Scientist: The target is an OmpR/PhoB-type domain-containing protein from Sphingomonas, possibly just one domain of it: MDSHCPHCGADQPDRVERFGLIVQRDPGAVYWKGIRYHRPPGEVETLYHLVRRGRASHLTLAMLTVGEDAETDVAKVRICRLRRWLRSLGGEVTISTERGWGYVLERALDANRR

The starting design is a 76-residue minibinder: SSEIERRYLAILREDIGEEADINENELEDVLAYVLYYAKRYDRAVVRKEVIEEYEQYGLSDKTIDRIVDLVKKEVQ

Predicted starting complex, target first:
Amino acid sequence: MDSHCPHCGADQPDRVERFGLIVQRDPGAVYWKGIRYHRPPGEVETLYHLVRRGRASHLTLAMLTVGEDAETDVAKVRICRLRRWLRSLGGEVTISTERGWGYVLERALDANRR
Amino acid sequence: SSEIERRYLAILREDIGEEADINENELEDVLAYVLYYAKRYDRAVVRKEVIEEYEQYGLSDKTIDRIVDLVKKEVQ
């Protein structure tokens, strides 16, 4: 595996981590607390963008739905499936919605703080 | 928000109350998910998905069936 230094700007990293959640590409894999989980490729790609930058816009996630059923908002379906999956892991990490823009990956404690 | 979203939220609140903490910001995503299933699967499968999505709220069977009726009608 050969990933480029981020300051060089050549390629996207193969593996990203945030809040203990790890997403790997090619082959796609998701890890939580050392356990590998299988998720559909579209969900892995969605989660990759959320983990890489901590947030992803509606536009970014819509680009991942090219070739999918146009009558279904596939990006929203993937987000909902990922939310349910994260809850099943104990809910320490969540995906919050920023209306009009997109989604933010957060620790549950941070999402609830005042 | 769409009319189906407003009806969906109203059905939920009739069962669990106005004071219940429903995350309205996520409602669009959940509705898209349930509509996806309603378009592709029989009532029994859709019903199971609704139950699982709202497990923490303990919805009545009547409320669950109203939601399933709403989304099935929408995709017909």

How does it sit?

Colleague: All structures and effects here are computed predictions, judged at the interface rather than measured. The binder's helix 2 lies along a target helix, with Ala32, Tyr33 and Tyr36 against the stretch around target Lys76, Val77 and Cys80. Binder Glu26, Glu28 and Asp29 pair with target Arg83 and Arg99, while glutamates on helix 3 meet target Arg84 and Arg87. This design is our initial reference, the best so far, on which each step builds.

Scientist: What does p.Asn25Ser + p.Arg40Thr do?

Colleague: The predicted effect is neutral, so the reference stays. In helix 2, Asn25 rests on target Thr97 and Arg99, which serine only grazes. Threonine gives up Arg40's salt bridge to target Asp69 and hydrogen bond to Thr72. Those contacts seem dispensable here.

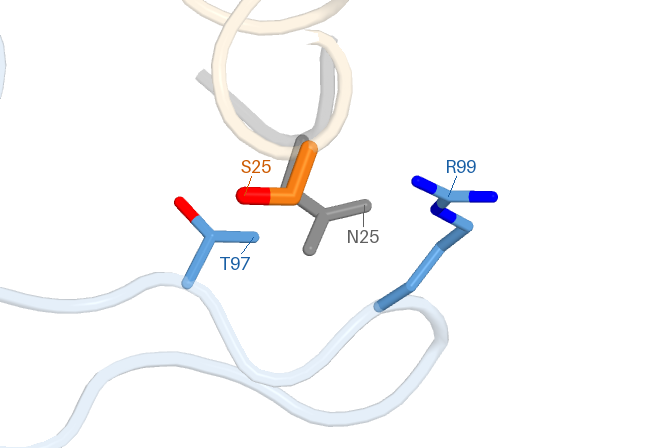
Binder p.Asn25Ser near target Thr97 and Arg99, with the old side chain gray, the new one orange and target residues blue. Dashes in these pictures mark polar contacts in a single prediction; the text counts only contacts that most of the models share.

Scientist: And p.Glu49Lys + p.Glu53His?

Colleague: The predicted effect is strongly negative, and the binder has no reliable placement. Both helix 3 glutamates form salt bridges with target Arg84, and Glu53 also reaches Arg87. Removing their negative charges while adding a lysine probably suits this positive patch poorly.

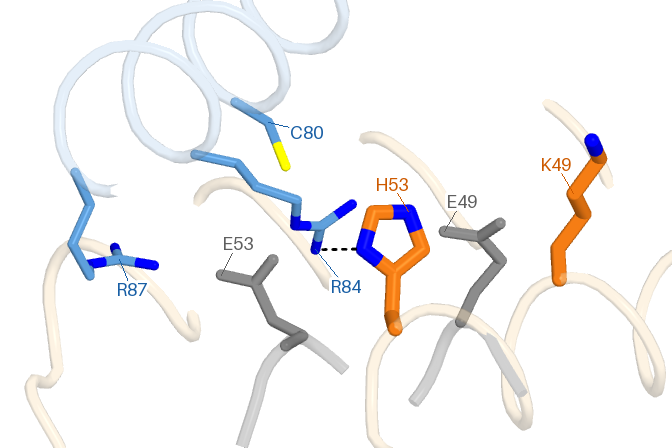
Binder p.Glu49Lys + p.Glu53His beside target Cys80, Arg84 and Arg87.

Scientist: How about p.Asn25Asp + p.Glu53Met?

Colleague: Here the predicted effect is strongly positive, making this the reference. Asp25 keeps the packing on target Thr97 and Arg99 and adds a salt bridge to that arginine. Met53 trades glutamate's salt bridges for packing against target Cys80 and Arg84, plausibly a good use of a flexible nonpolar chain. Binder Asp29 also gains a salt bridge to target Lys76 and loses its hydrogen bond to Thr97. The credit belongs to the pair.

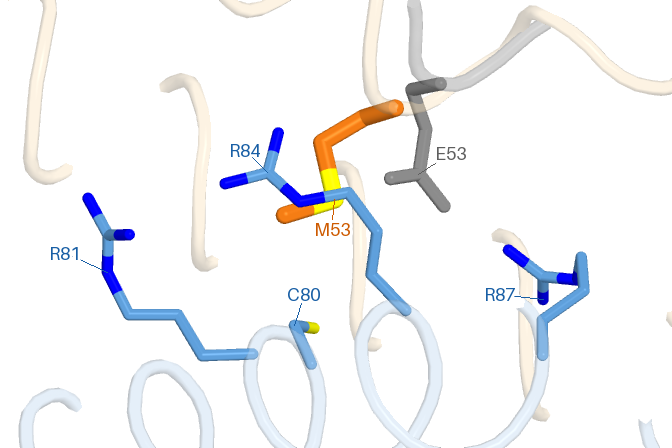
Binder p.Glu53Met among target Cys80, Arg81, Arg84 and Arg87.

Scientist: What follows from p.Glu28Tyr + p.Asp29Glu + p.Glu49Arg?

Colleague: A large negative predicted effect, with the docking left uncertain. In the reference, Glu28 pairs with target Arg99, Asp29 engages Lys76, Arg83 and Tyr103, and Glu49 merely brushes Arg81. Lost charge at 28, extra length at 29 or another arginine near the basic target helix could each be responsible.

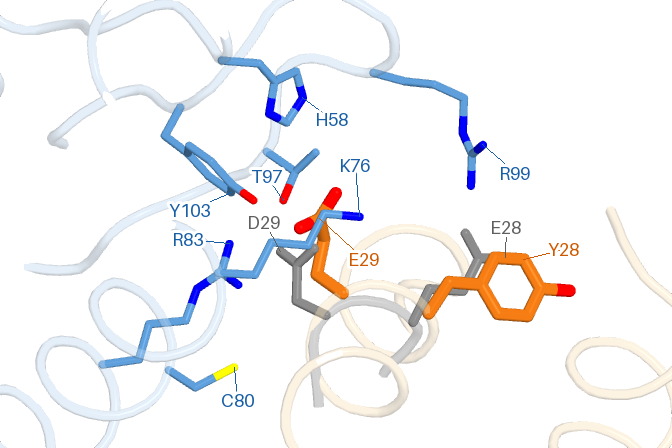
Binder p.Glu28Tyr + p.Asp29Glu overlaid on the reference pose, near target Lys76, Arg83, Arg99 and Tyr103.

Scientist: What about p.Glu28Arg + p.Tyr37Phe?

Colleague: The predicted effect is sharply negative, and no dependable complex emerges. Arginine puts a like charge where Glu28 pairs with target Arg99, which may repel it. Phenylalanine, further along helix 2, lacks the hydroxyl for Tyr37's hydrogen bond to target Arg81.

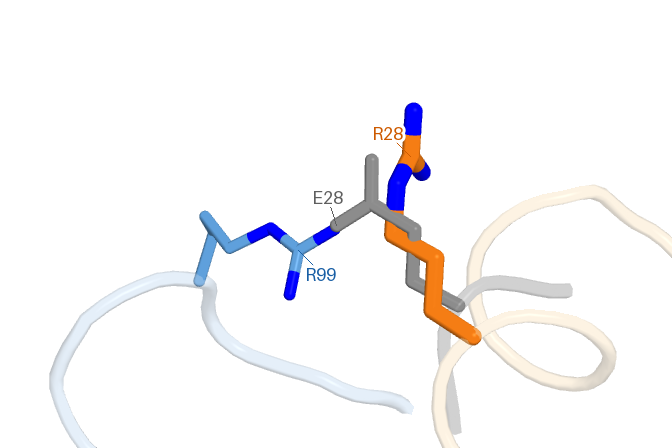
Binder p.Glu28Arg beside target Arg99.

Scientist: And p.Asp25Ser + p.Glu26Asp + p.Val30Ile?

Colleague: Strongly negative in the prediction, with the binder's position unresolved. Serine cannot keep Asp25's salt bridge to target Arg99. Glu26 lies against target Arg83 and pairs with Arg87, which a shorter aspartate may struggle to reach. Isoleucine adds bulk where Val30 skims target Cys80. Serine at 25 was tolerated earlier, so it may not explain this alone.

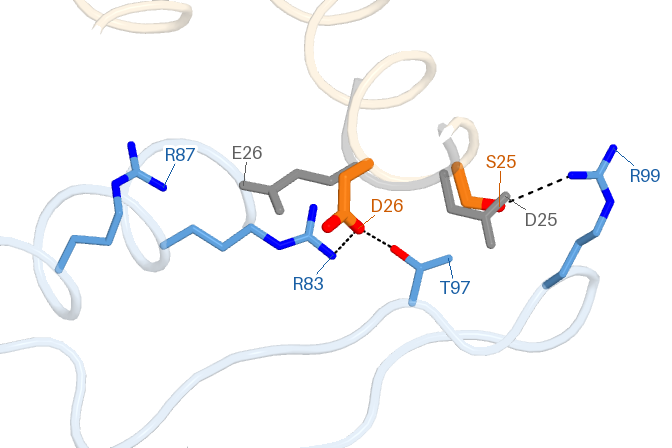
Binder p.Asp25Ser + p.Glu26Asp near target Arg83, Arg87, Thr97 and Arg99.

Scientist: What happens with p.Ile22Glu + p.Glu52Lys?

Colleague: The predicted effect is positive, and both replacements enter the reference. Position 22, in helix 2, has no lasting target contact either way. In helix 3, Lys52 packs against target Arg84 where glutamate formed a salt bridge. Binder Gln56 gains a hydrogen bond to target Arg87, while binder Asp29 loses its salt bridge to Lys76 and Tyr33 its hydrogen bond to Arg81. These exchanges don't clearly explain the gain.

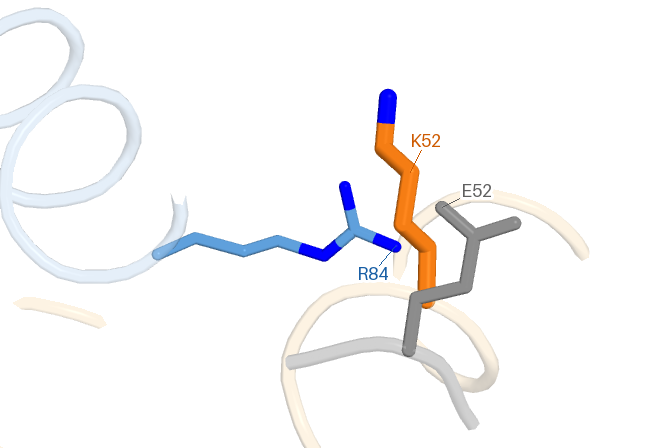
Binder p.Glu52Lys beside target Arg84.

Scientist: How does p.Tyr36Lys + p.Met53Tyr fare?

Colleague: Its predicted effect is heavily negative, leaving no trustworthy arrangement. Tyr36 covers target Val74 and Val77, a nonpolar patch that charged lysine probably suits less well. A rigid tyrosine ring may also fit poorly where Met53 meets target Cys80.

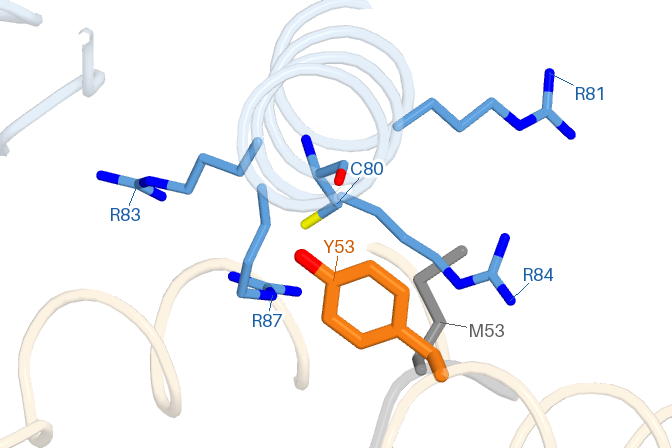
Binder p.Met53Tyr overlaid on the reference pose, near target Cys80, Arg83 and Arg84.

Scientist: And p.Ala32Asp + p.Gln56Glu?

Colleague: The predicted effect is very negative, and the pose becomes unreliable. Ala32 sits against target Lys76, and Gln56 packs and hydrogen bonds with Arg87. Acids look complementary to both, but aspartate may be hard to accommodate in alanine's small space and is less favorable in a helix. Opposite charge alone is evidently no guarantee.

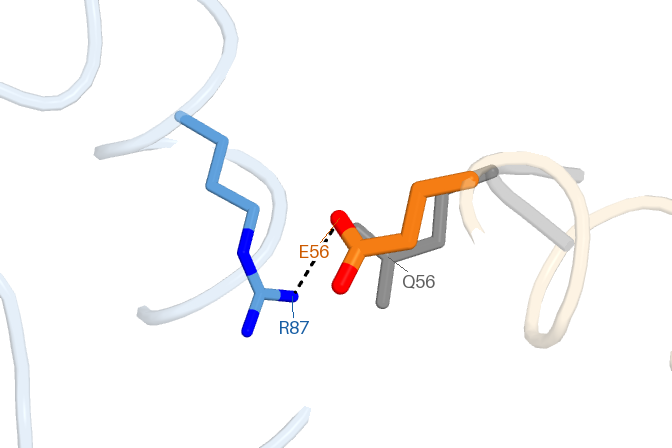
Binder p.Gln56Glu beside target Arg87.

Scientist: What of p.Asp25Asn + p.Glu28Leu?

Colleague: A strongly negative predicted effect, without a convincing docked structure. Asp25 and Glu28 both form salt bridges with target Arg99, and both replacements are uncharged. The starting design manages with Asn25 while Glu28 is present, so the trouble may be leucine or the combined loss of charge.

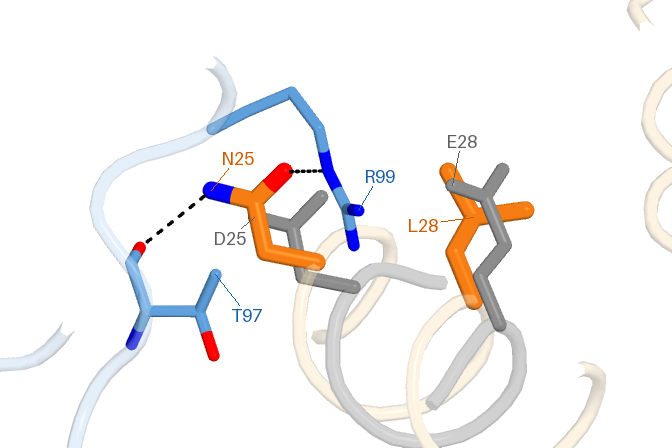
Binder p.Asp25Asn + p.Glu28Leu near target Thr97 and Arg99.

Scientist: What does p.Val30Ser + p.Tyr36Glu bring?

Colleague: The prediction shows a large negative effect and cannot settle the binder in place. Glutamate replaces the ring covering target Val74 and Val77 with a charge, close to acidic Asp69 and Asp73. Val30 hardly reaches target Cys80, though serine there might weaken the binder's own packing.

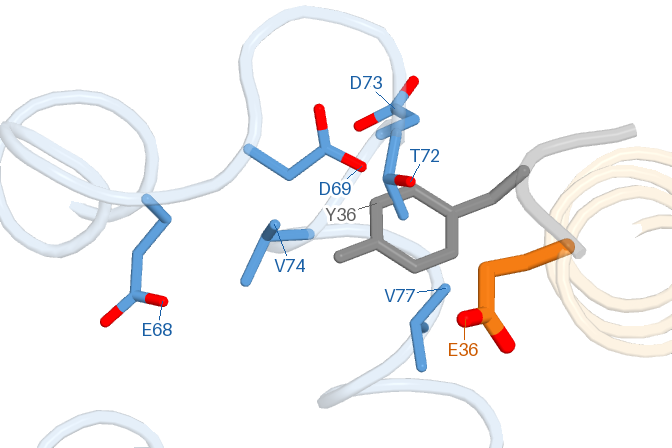
Binder p.Tyr36Glu near target Asp69, Asp73, Val74 and Val77.

Scientist: And p.Glu24Ser + p.Tyr36Phe?

Colleague: The predicted effect is negative, so the reference holds. Phe36 still covers target Val74 and Val77 and also touches Asp73, and binder Asp29 regains its hydrogen bond to target Thr97. In helix 2, however, Ser24 only brushes target Arg99, where Glu24 forms a salt bridge. That loss may be the cost, although the missing tyrosine hydroxyl could contribute.

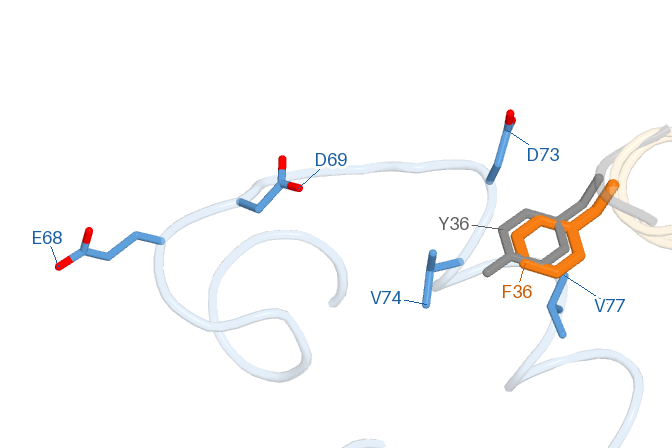
Binder p.Tyr36Phe near target Asp73, Val74 and Val77.

Scientist: How about p.Ala32Lys + p.Lys52Glu?

Colleague: Markedly negative as a predicted effect, with no credible pose. Lys32 brings a long, positive chain to where alanine meets target Lys76. Glu52 replaces the lysine lying against target Arg84, but earlier designs dock with that glutamate, so I suspect position 32. Both charges tried there accompany large losses, suggesting limited room.

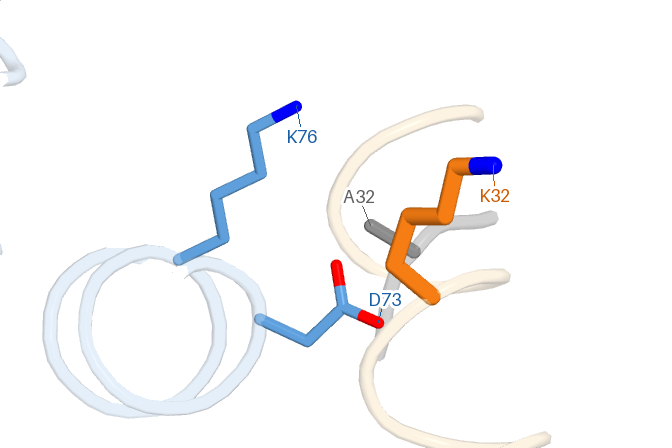
Binder p.Ala32Lys near target Asp73 and Lys76.

Scientist: What comes of p.Asp25Glu + p.Glu55Ile?

Colleague: The predicted effect is steeply negative, and the fit is left in doubt. Glutamate keeps the charge at 25, but its length may disturb aspartate's contacts with target Thr97 and Arg99. Isoleucine removes the salt bridge from Glu55, in helix 3, to target Arg84. Either could matter.

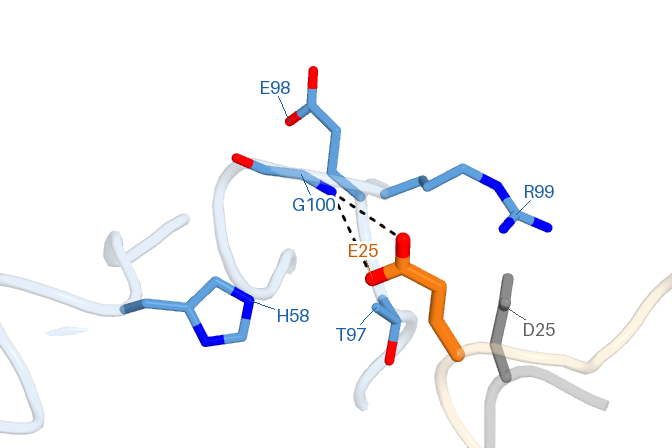
Binder p.Asp25Glu near target Thr97, Glu98 and Arg99.

Scientist: And p.Glu28Ile + p.Gln56Leu?

Colleague: This has a strongly negative predicted effect and gives no stable placement. Glu28 pairs with target Arg99, and Gln56 hydrogen bonds to Arg87. Nonpolar side chains can do neither, probably leaving those arginines less well partnered.

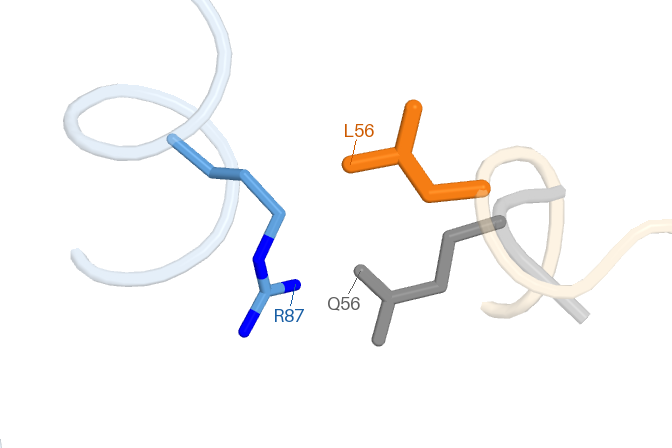
Binder p.Gln56Leu beside target Arg87.

Scientist: What about p.Glu26Tyr + p.Asp29Leu?

Colleague: The predicted effect is severely negative, and the complex is poorly defined. Tyrosine cannot reproduce Glu26's salt bridge to target Arg87. Leucine offers neither Asp29's salt bridge to Arg83 nor its hydrogen bond to Tyr103. Added nonpolar surface seems a poor substitute in this polar region.

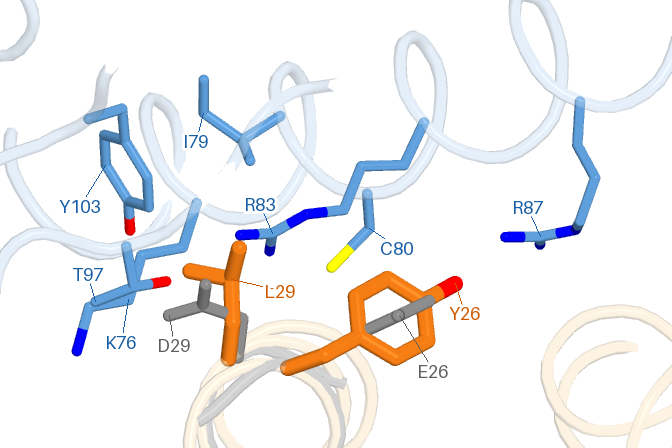
Binder p.Glu26Tyr + p.Asp29Leu overlaid on the reference pose, near target Arg83, Arg87 and Tyr103.

Scientist: And p.Glu28Asp + p.Asp29Ser?

Colleague: Its predicted effect is strongly negative, with the orientation uncertain. Asp28 keeps the charge but has less reach toward target Arg99. Serine removes the carboxylate linking position 29 to target Arg83 and Tyr103. With the lengthened Glu29 also part of a losing variant, both charge and geometry may matter here.

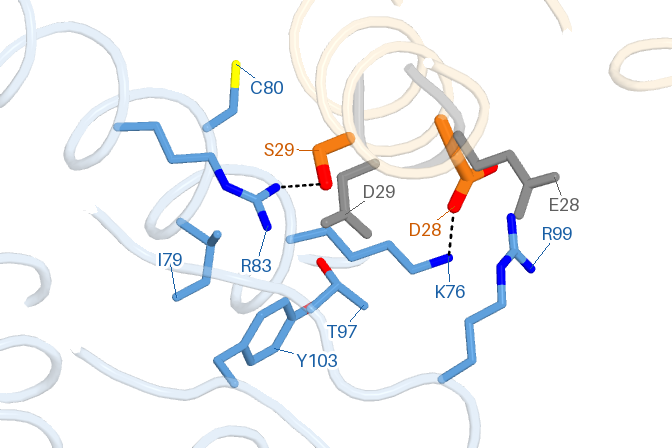
Binder p.Glu28Asp + p.Asp29Ser near target Arg83, Arg99 and Tyr103.

Scientist: What does p.Tyr54Leu + p.Gly58Asn + p.Thr63Asn do?

Colleague: The predicted effect is positive, and this becomes the reference. The positions lie in helix 3, the following loop and helix 4, respectively, and none makes sustained target contact before or after. Contacts don't explain the gain, which might come through the binder's own fold.

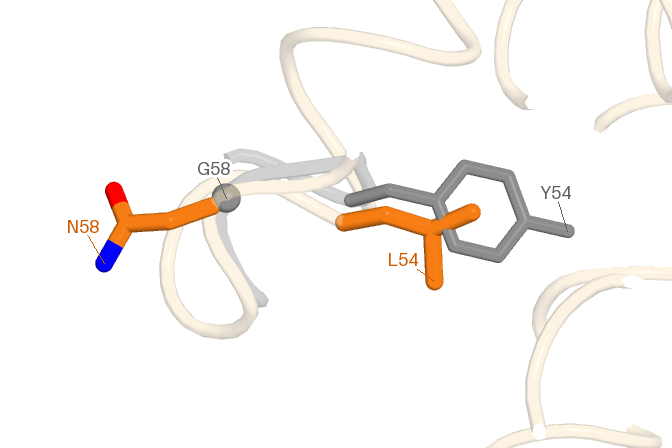
Binder p.Tyr54Leu + p.Gly58Asn, with no target residue near enough to be drawn.

Scientist: How does p.Glu28Asn + p.Asp29Ser fare?

Colleague: A large negative effect is predicted, with no well-supported pose. Glu28 only grazes target Arg99 in this reference, whereas Asp29 still engages Arg83 and Tyr103. That points toward losing Asp29 as the main cost, though the step doesn't isolate it.

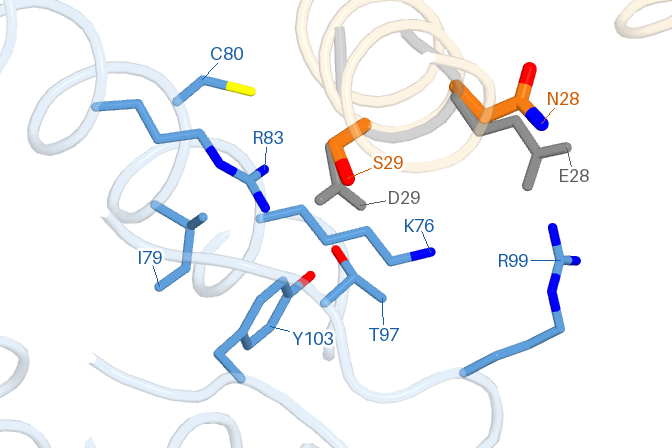
Binder p.Glu28Asn + p.Asp29Ser overlaid on the reference pose, near target Arg83, Arg99 and Tyr103.

Scientist: Which design comes out best overall?

Colleague: The one carrying p.Ile22Glu + p.Asn25Asp + p.Glu52Lys + p.Glu53Met + p.Tyr54Leu + p.Gly58Asn + p.Thr63Asn. Its interface is confidently modelled, and the predicted effect relative to the start is strongly positive. Its sequence is: SSEIERRYLAILREDIGEEADENEDELEDVLAYVLYYAKRYDRAVVRKEVIKMLEQYNLSDKNIDRIVDLVKKEVQ

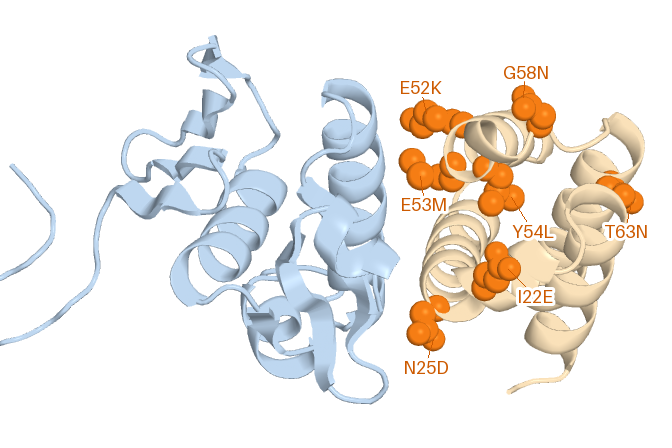
The whole final complex, with the target pale blue, the binder pale orange and side chains that differ from the start as orange spheres.

Scientist: So what does this target want from a binder?

Colleague: The predictions favor well-placed acids beside a nonpolar center, though every step combines replacements, so individual preferences are inferences. On helix 2, they favor Asp25 for target Arg99, Glu26 for Arg83 and Arg87, and Asp29 for Arg83 and Tyr103, with Glu24 and Glu28 retained. Position 32 is best left small against target Lys76. Aromatic Tyr33 and Tyr36 cover target Val74, Val77 and Cys80, and Tyr37 hydrogen bonds to Arg81. Binder Lys39 and Arg40 meet target Asp73 and Asp69, although Arg40 looks dispensable in the starting design.

On helix 3, they favor flexible Met53 against target Cys80 and Arg84, Lys52 and Glu55 beside Arg84, and polar Gln56 at Arg87. They disfavor stripping or resizing the helix 2 acids, putting charges at 32 or 36, and swapping the arginines' polar partners at 28, 29, 55 or 56 for nonpolar side chains.